The target was a glutaredoxin family protein, a member of a group of small proteins known for thiol-disulfide chemistry.

Target sequence: MSEITLTLIGKPGCHLCDDAEAVVATVVKALPEQNIAVEELSIEDDKELFDSYWDQIPVLLINGKVHNYWRIDPERLTTALKELS

The starting binder was a helical minibinder of 81 residues: DNSAEYYALMKQYPDLSDAFYDFMDEVAEIDPKDAKALRRAFRNSARELRKLAGKYSSRDARRLRRFLRRKMRRLVDRILN

A model of the two together, with the target as the first chain:
Amino acid sequence: MSEITLTLIGKPGCHLCDDAEAVVATVVKALPEQNIAVEELSIEDDKELFDSYWDQIPVLLINGKVHNYWRIDPERLTTALKELS
Amino acid sequence: DNSAEYYALMKQYPDLSDAFYDFMDEVAEIDPKDAKALRRAFRNSARELRKLAGKYSSRDARRLRRFLRRKMRRLVDRILN
């Protein structure tokens, strides 16, 4: 069973980013049999992340590929994760 | 869009940066079909940027204000189209 990596790109003090973090946590908790790692990155710490995403945060990547910009739909995320399992 | 040149400016003027992200938060709560409310949010936020940038005697603050205003307008236009 391969590990799935979720990368949530945001910044401190971003309310949409806090909301996205909560959505990701809820979806991952509902899929306890999947091997999912979650990492959180900040555009304030990385110029390349800033250049790519500063006006689209929060951004969620699944295994390095963009899944959603700005808003995270929990049903779309759940479906995508189930299809990778 | 060459946002990398504005990385340093947004760190230098955090009040302008904060105003942009406050706008994103506000727009996310507006019905995407409500053109009137979206345009009003843009106008209010553009006015706030002008007020904040006006505190500085700085060409860089004016450049950042214009850049952020352009980005805010493009976001609203994208939502509506």

The site on the target combined helical residues, including His15, Leu16, Asp19, Glu44, Lys47, Phe50 and Asp51, with loop residues, including Lys11, Trp54, Asp55, Ile57, Trp70 and Arg71. The binder met it with its first, second and fourth helices. All structures and binding outcomes described here were computed, and none was measured. Each step made one swap in the incumbent, the best design up to that point, and was judged against it.

The first step changed tyrosine 7 to phenylalanine, in the binder's first helix, and predicted affinity rose. The tyrosine had rested against the target's Lys47 and Phe50 and hydrogen-bonded to the backbone of Glu44. Phenylalanine gave up that bond but lay against all of these residues and Asp46 as well, suggesting that the ring's fit mattered more than the hydroxyl. This design became the incumbent.

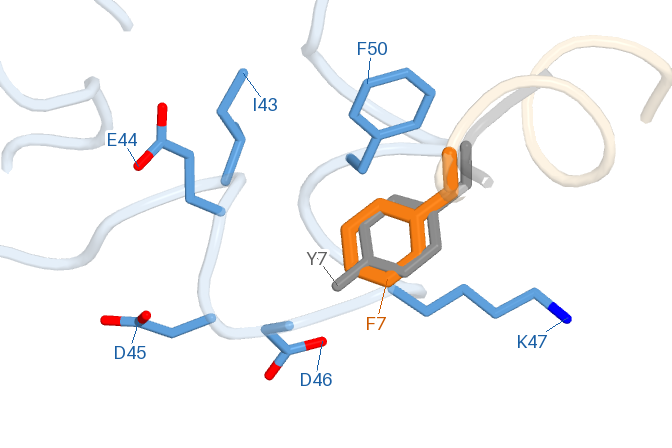
Tyrosine 7 to phenylalanine near the target's Glu44, Asp46, Lys47 and Phe50, with the old side chain gray, the new one orange and the target's residues blue. Here and below, any dashes link polar atoms that lie close in one sampled model; the text counts only contacts that most of the models share.

Swapping alanine 28 to tryptophan, in the second helix, weakened the modelled interaction. Like alanine, the indole touched the target's Leu16 and Trp70, but the binder's Val27 and Ile79 lost contact with Trp70. The extra bulk probably disturbed the fit around that ring.

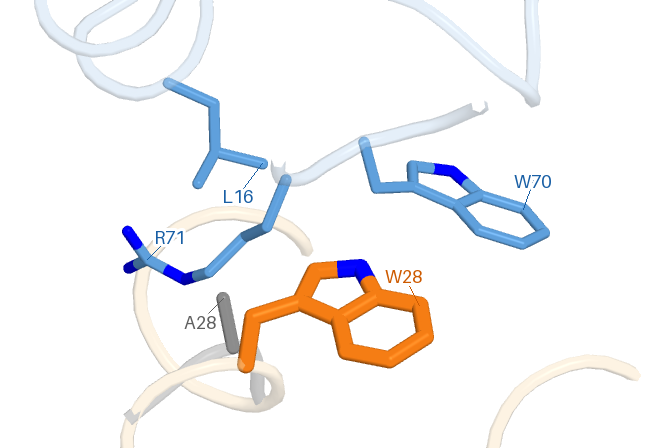
Alanine 28 to tryptophan, with the target's Leu16, Trp70 and Arg71.

With leucine 68 to tryptophan, in the fourth helix, predicted affinity fell sharply. Both side chains touched the target's Trp54, but after the swap the binder's Met10 no longer did, and Ser3 moved its hydrogen bond from Trp54 to the target's Asp51. Although the binder's Arg78 gained a salt bridge with the target's Asp55, a second indole seems to have crowded the space around Trp54.

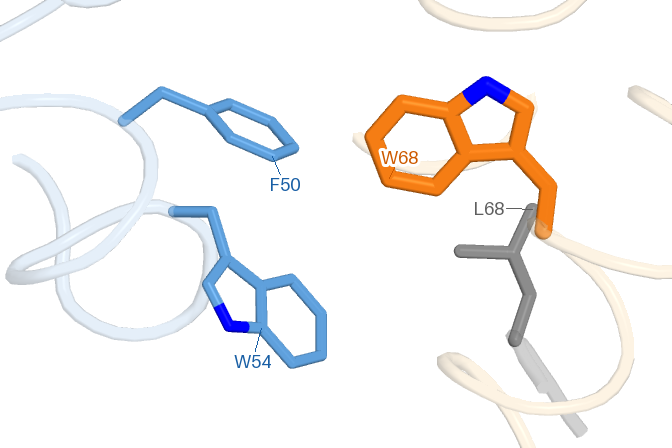
Leucine 68 to tryptophan, with the target's Phe50 and Trp54.

Changing phenylalanine 7 to arginine left predicted affinity about the same. Arginine still lay along the target's Lys47 and Phe50 and formed a salt bridge with Asp51, but it lost Glu44 and Asp46 and brought a positive charge close to Lys47. Gains and losses may have cancelled, and phenylalanine stayed.

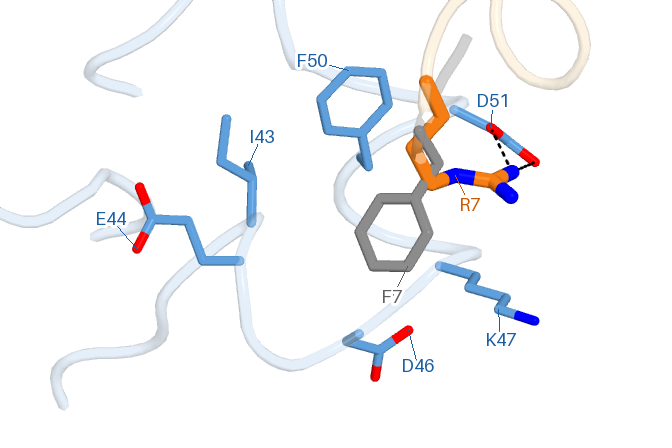
Phenylalanine 7 to arginine, with the target's Lys47, Phe50 and Asp51.

The swap of tyrosine 21 to histidine, in the second helix, was expected to give a much weaker binder. Tyrosine had nestled among the target's Lys11, Trp54 and Ile57 while hydrogen-bonding to the Trp54 backbone. Histidine kept the bond but lost the packing against Trp54, so a hydrogen bond from a smaller, more polar ring was apparently not enough.

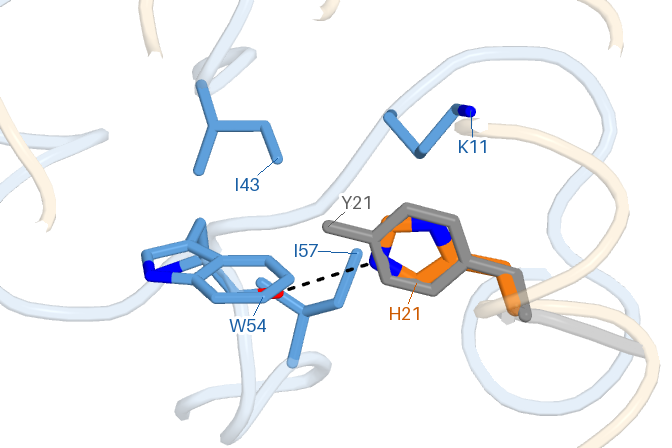
Tyrosine 21 to histidine, with the target's Lys11, Trp54 and Ile57.

Predicted affinity increased when the next step took glutamate 29 to lysine, also in the second helix. The glutamate had formed a salt bridge with the target's Arg71, whereas lysine made no lasting contact. The binder's Ala28 now leaned against Arg71, and its Asp25 came near the target's Asp19. These contacts did not clearly explain the gain, though removing an acid from a binder facing an acidic target may have helped. Lys29 joined Phe7 in the incumbent.

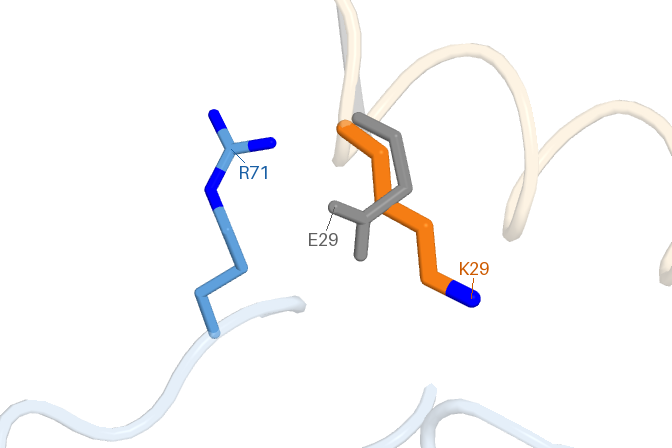
Glutamate 29 to lysine, with the target's Arg71.

Alanine 28 to glutamine lowered predicted affinity. Glutamine retained the contacts with the target's Leu16, Trp70 and Arg71, and a hydrogen bond to Arg71 remained, but the binder's distant Ala4 lost its hold on the target's Asp51. As with tryptophan, a larger side chain here may have shifted how the binder sat.

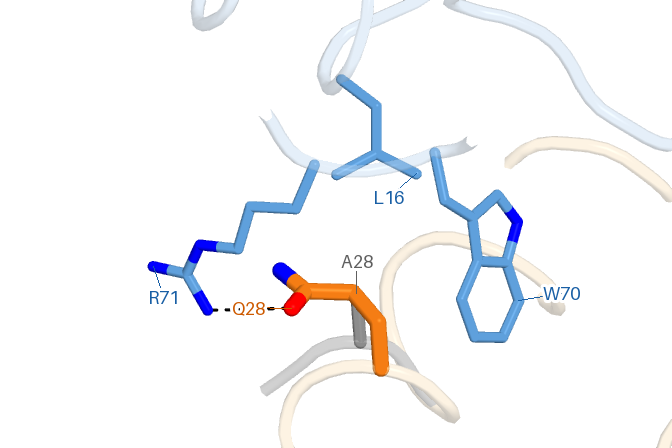
Alanine 28 to glutamine, with the target's Leu16, Trp70 and Arg71.

The modelled interaction got weaker with phenylalanine 7 to leucine. Of the target residues the ring had covered, leucine reached only Phe50. The binder's Ala4 and Lys11 picked up contacts with the target's Lys47 and Glu44, respectively, yet this did not appear to make up for the smaller side chain.

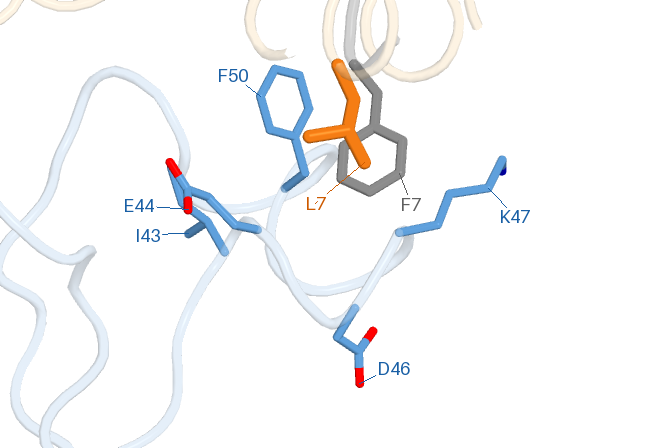
Phenylalanine 7 to leucine, with the target's Glu44, Asp46, Lys47 and Phe50.

Next came methionine 24 to tyrosine, in the second helix, and predicted affinity decreased steeply. Methionine had lain against the target's Asp55 and Trp70. Tyrosine added Leu16, Gln56 and Ile57 and hydrogen-bonded to the backbone from Asp55 to Ile57. However, the binder's Ser3, Ala4 and Phe20 lost their packing against the target's Trp54, Asp51 and Asp55, respectively. The rigid ring may have won its local contacts by displacing the rest of the interface.

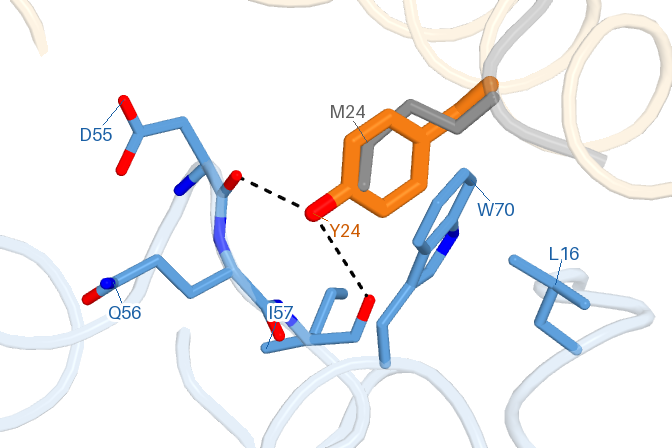
Methionine 24 to tyrosine, with the target's Leu16, Asp55, Gln56, Ile57 and Trp70.

After phenylalanine 20 to histidine, in the same helix, the design was expected to be a far weaker binder. Phenylalanine had rested against the target's Trp54 and Asp55. The histidine variant could not be placed reliably on the target, so any need for a nonpolar ring here was only an inference.

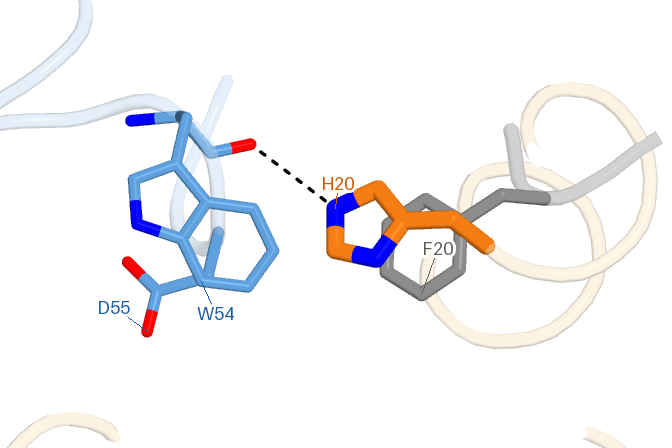
Phenylalanine 20 to histidine, with the target's Trp54 and Asp55.

Taking phenylalanine 7 to aspartate caused a large fall in predicted affinity. Aspartate touched only the target's Phe50, and the binder's Ala4 let go of the target's Asp51. The side chain shared leucine's short reach and probably paid a further price for bringing negative charge into an acidic neighborhood.

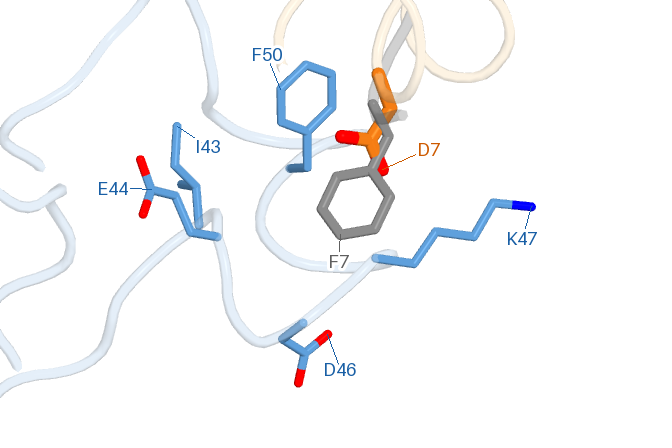
Phenylalanine 7 to aspartate, with the target's Glu44, Asp46, Lys47 and Phe50.

The modelled interaction became much weaker with tyrosine 21 to alanine. The swap removed both the ring that had touched the target's Lys11, Trp54 and Ile57 and the hydroxyl available to the Trp54 backbone. No trustworthy arrangement of the complex emerged, consistent with the loss of an anchor.

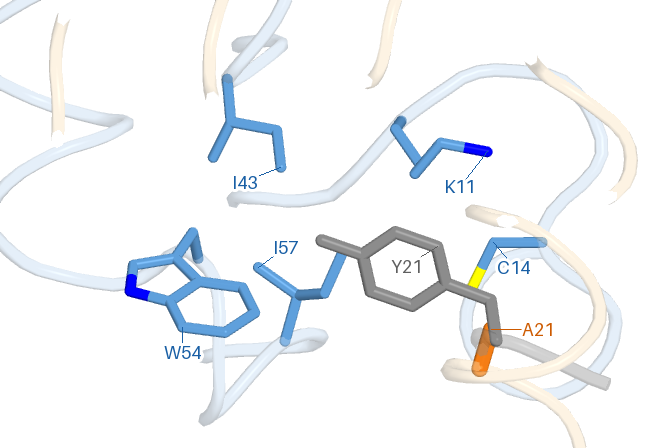
Tyrosine 21 to alanine, with the target's Lys11, Trp54 and Ile57.

Phenylalanine 20 to glutamine was expected to make a weaker binder. Glutamine still reached the target's Trp54 but not Asp55, and the binder's Met24 parted from the target's Trp70. Together with the histidine result, this suggested that polar side chains were poor substitutes for a broad hydrophobic face beside Trp54.

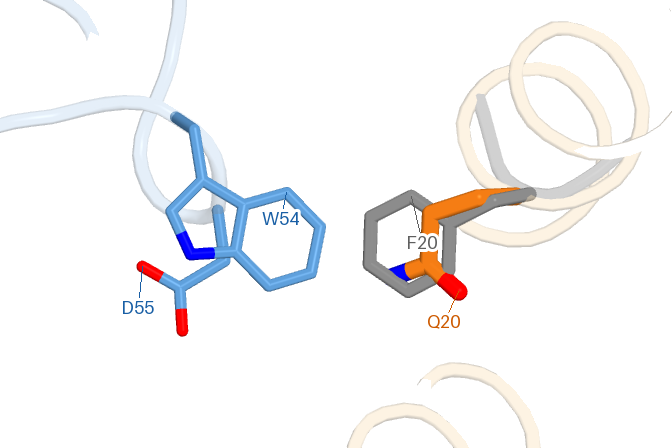
Phenylalanine 20 to glutamine, with the target's Trp54 and Asp55.

When a step changed methionine 24 to glycine, predicted affinity fell. With no side chain, the position lost the target's Asp55 and only grazed Leu16 and Trp70. The binder's Ala28 and Ile79 also lost the target's Arg71 and Trp70, respectively. Glycine probably left a gap, and it tends to destabilize helices.

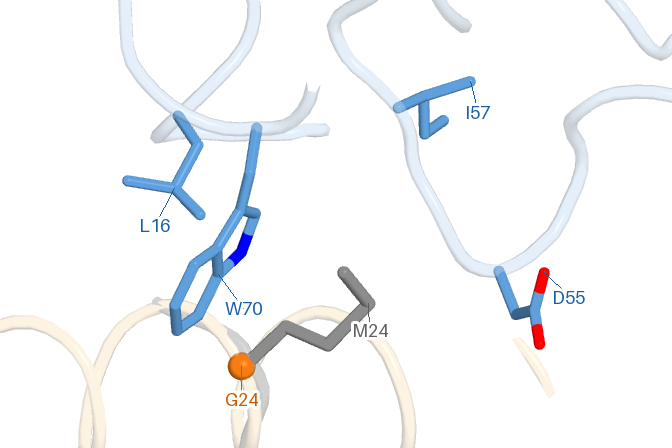
Methionine 24 to glycine, with the target's Leu16, Asp55 and Trp70.

Swapping methionine 10 to phenylalanine, in the first helix, made no appreciable difference to the modelled interaction. Both side chains lay against the target's Phe50 and Trp54, which seemed to accept either hydrophobic shape. The incumbent kept methionine.

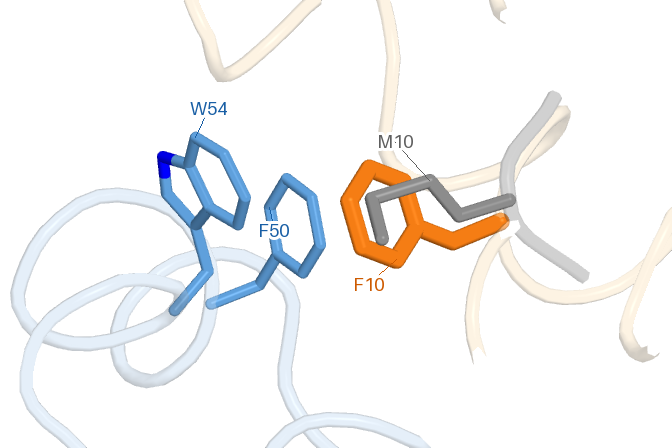
Methionine 10 to phenylalanine, with the target's Phe50 and Trp54.

Predicted affinity decreased with methionine 24 to valine. The short, branched side chain touched the target's Trp70 but no longer Asp55, and the binder's Val27 and Ile79 drew away from Trp70. Since both smaller and bulkier replacements had fared worse, methionine's length and flexibility appeared to suit this space.

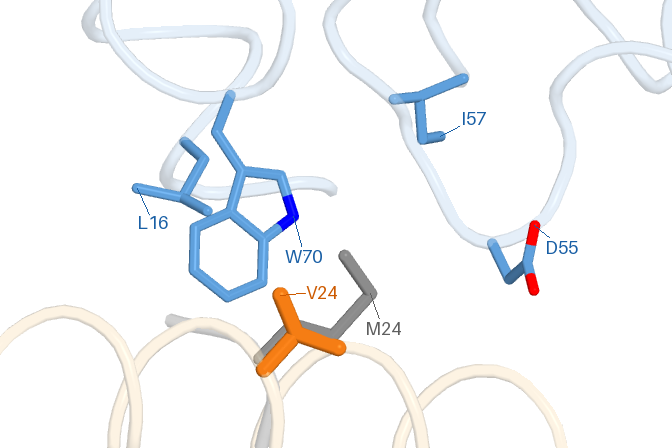
Methionine 24 to valine, with the target's Asp55 and Trp70.

For tyrosine 21 to phenylalanine, the modelled interaction was far weaker. The ring still met the target's Lys11, Trp54 and Ile57, but the hydrogen bond to the Trp54 backbone was gone, and the binder's Met24 and Ala28 lost the target's Trp70 and Arg71, respectively. Histidine had kept the bond without the full packing, and phenylalanine did the reverse, implying that this position needed both.

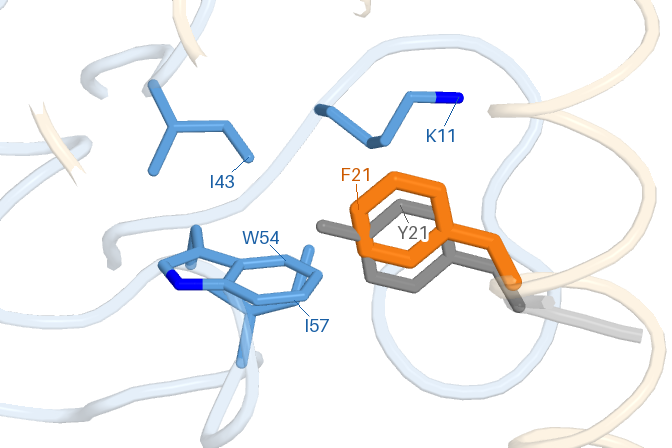
Tyrosine 21 to phenylalanine, with the target's Lys11, Trp54 and Ile57.

Leucine 75 to tyrosine, in the fourth helix, greatly reduced predicted affinity. Tyrosine touched the target's Trp70 as leucine had, while the binder's Ile79 lost that contact. Crowding was a plausible cause, although so small a change in contacts did not fully explain the size of the drop.

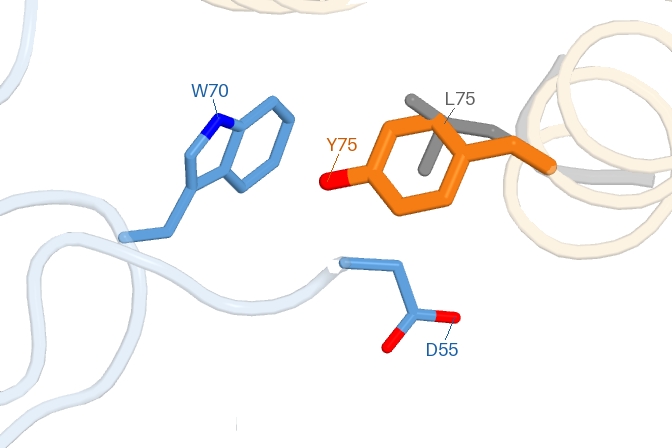
Leucine 75 to tyrosine, with the target's Asp55 and Trp70.

With aspartate 25 to tyrosine, in the second helix, the design was expected to be a stronger binder. Aspartate had touched the target's His15 while sitting close to the like-charged Asp19. Tyrosine removed that pairing and spread across His15 and Leu16, although the binder's Ala4 stopped packing against the target's Asp51. Relief of repulsion and added nonpolar contact could both have contributed. The swap was kept.

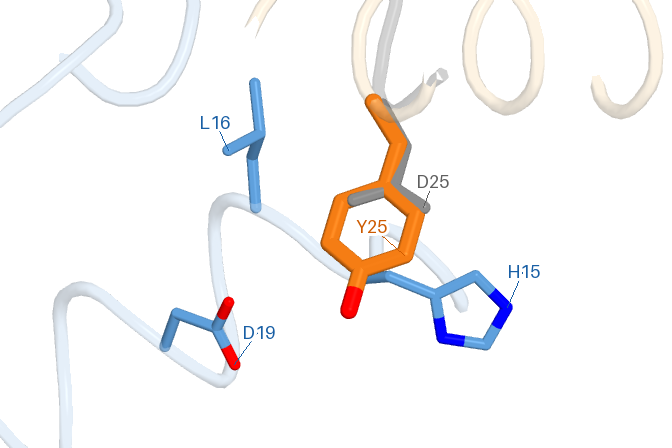
Aspartate 25 to tyrosine, with the target's His15, Leu16 and Asp19.

This incumbent was the best design overall, carrying tyrosine 7 to phenylalanine, glutamate 29 to lysine and aspartate 25 to tyrosine. Its predicted affinity was far higher than that of the starting binder, and its interface was modelled with confidence.

Final sequence: DNSAEYFALMKQYPDLSDAFYDFMYEVAKIDPKDAKALRRAFRNSARELRKLAGKYSSRDARRLRRFLRRKMRRLVDRILN

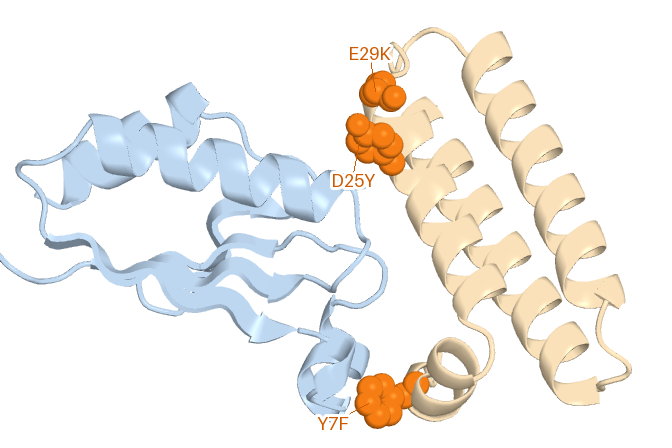
The whole final complex, with the target pale blue, the binder pale orange and the side chains that differ from the start as orange spheres.

The predictions favored a binder that fitted closely around the target's Trp54 and Trp70. On the Trp54 side, they favored tyrosine at binder position 21 for both its ring and its hydrogen bond, a nonpolar ring at 20, leucine at 68, and methionine or phenylalanine at 10. On the Trp70 side, they favored flexible methionine at 24, small alanine at 28 and leucine at 75. At the flanks, binder position 7 did best with a side chain large enough to cover the target's Lys47 and Phe50, whether phenylalanine or arginine, and position 25 with tyrosine against the target's His15 and Leu16. They disfavored acids at binder positions 7, 25 and 29, polar replacements at 20, shorter side chains at 21 and 24, and added bulk at 24, 28, 68 and 75, even when it brought new contacts.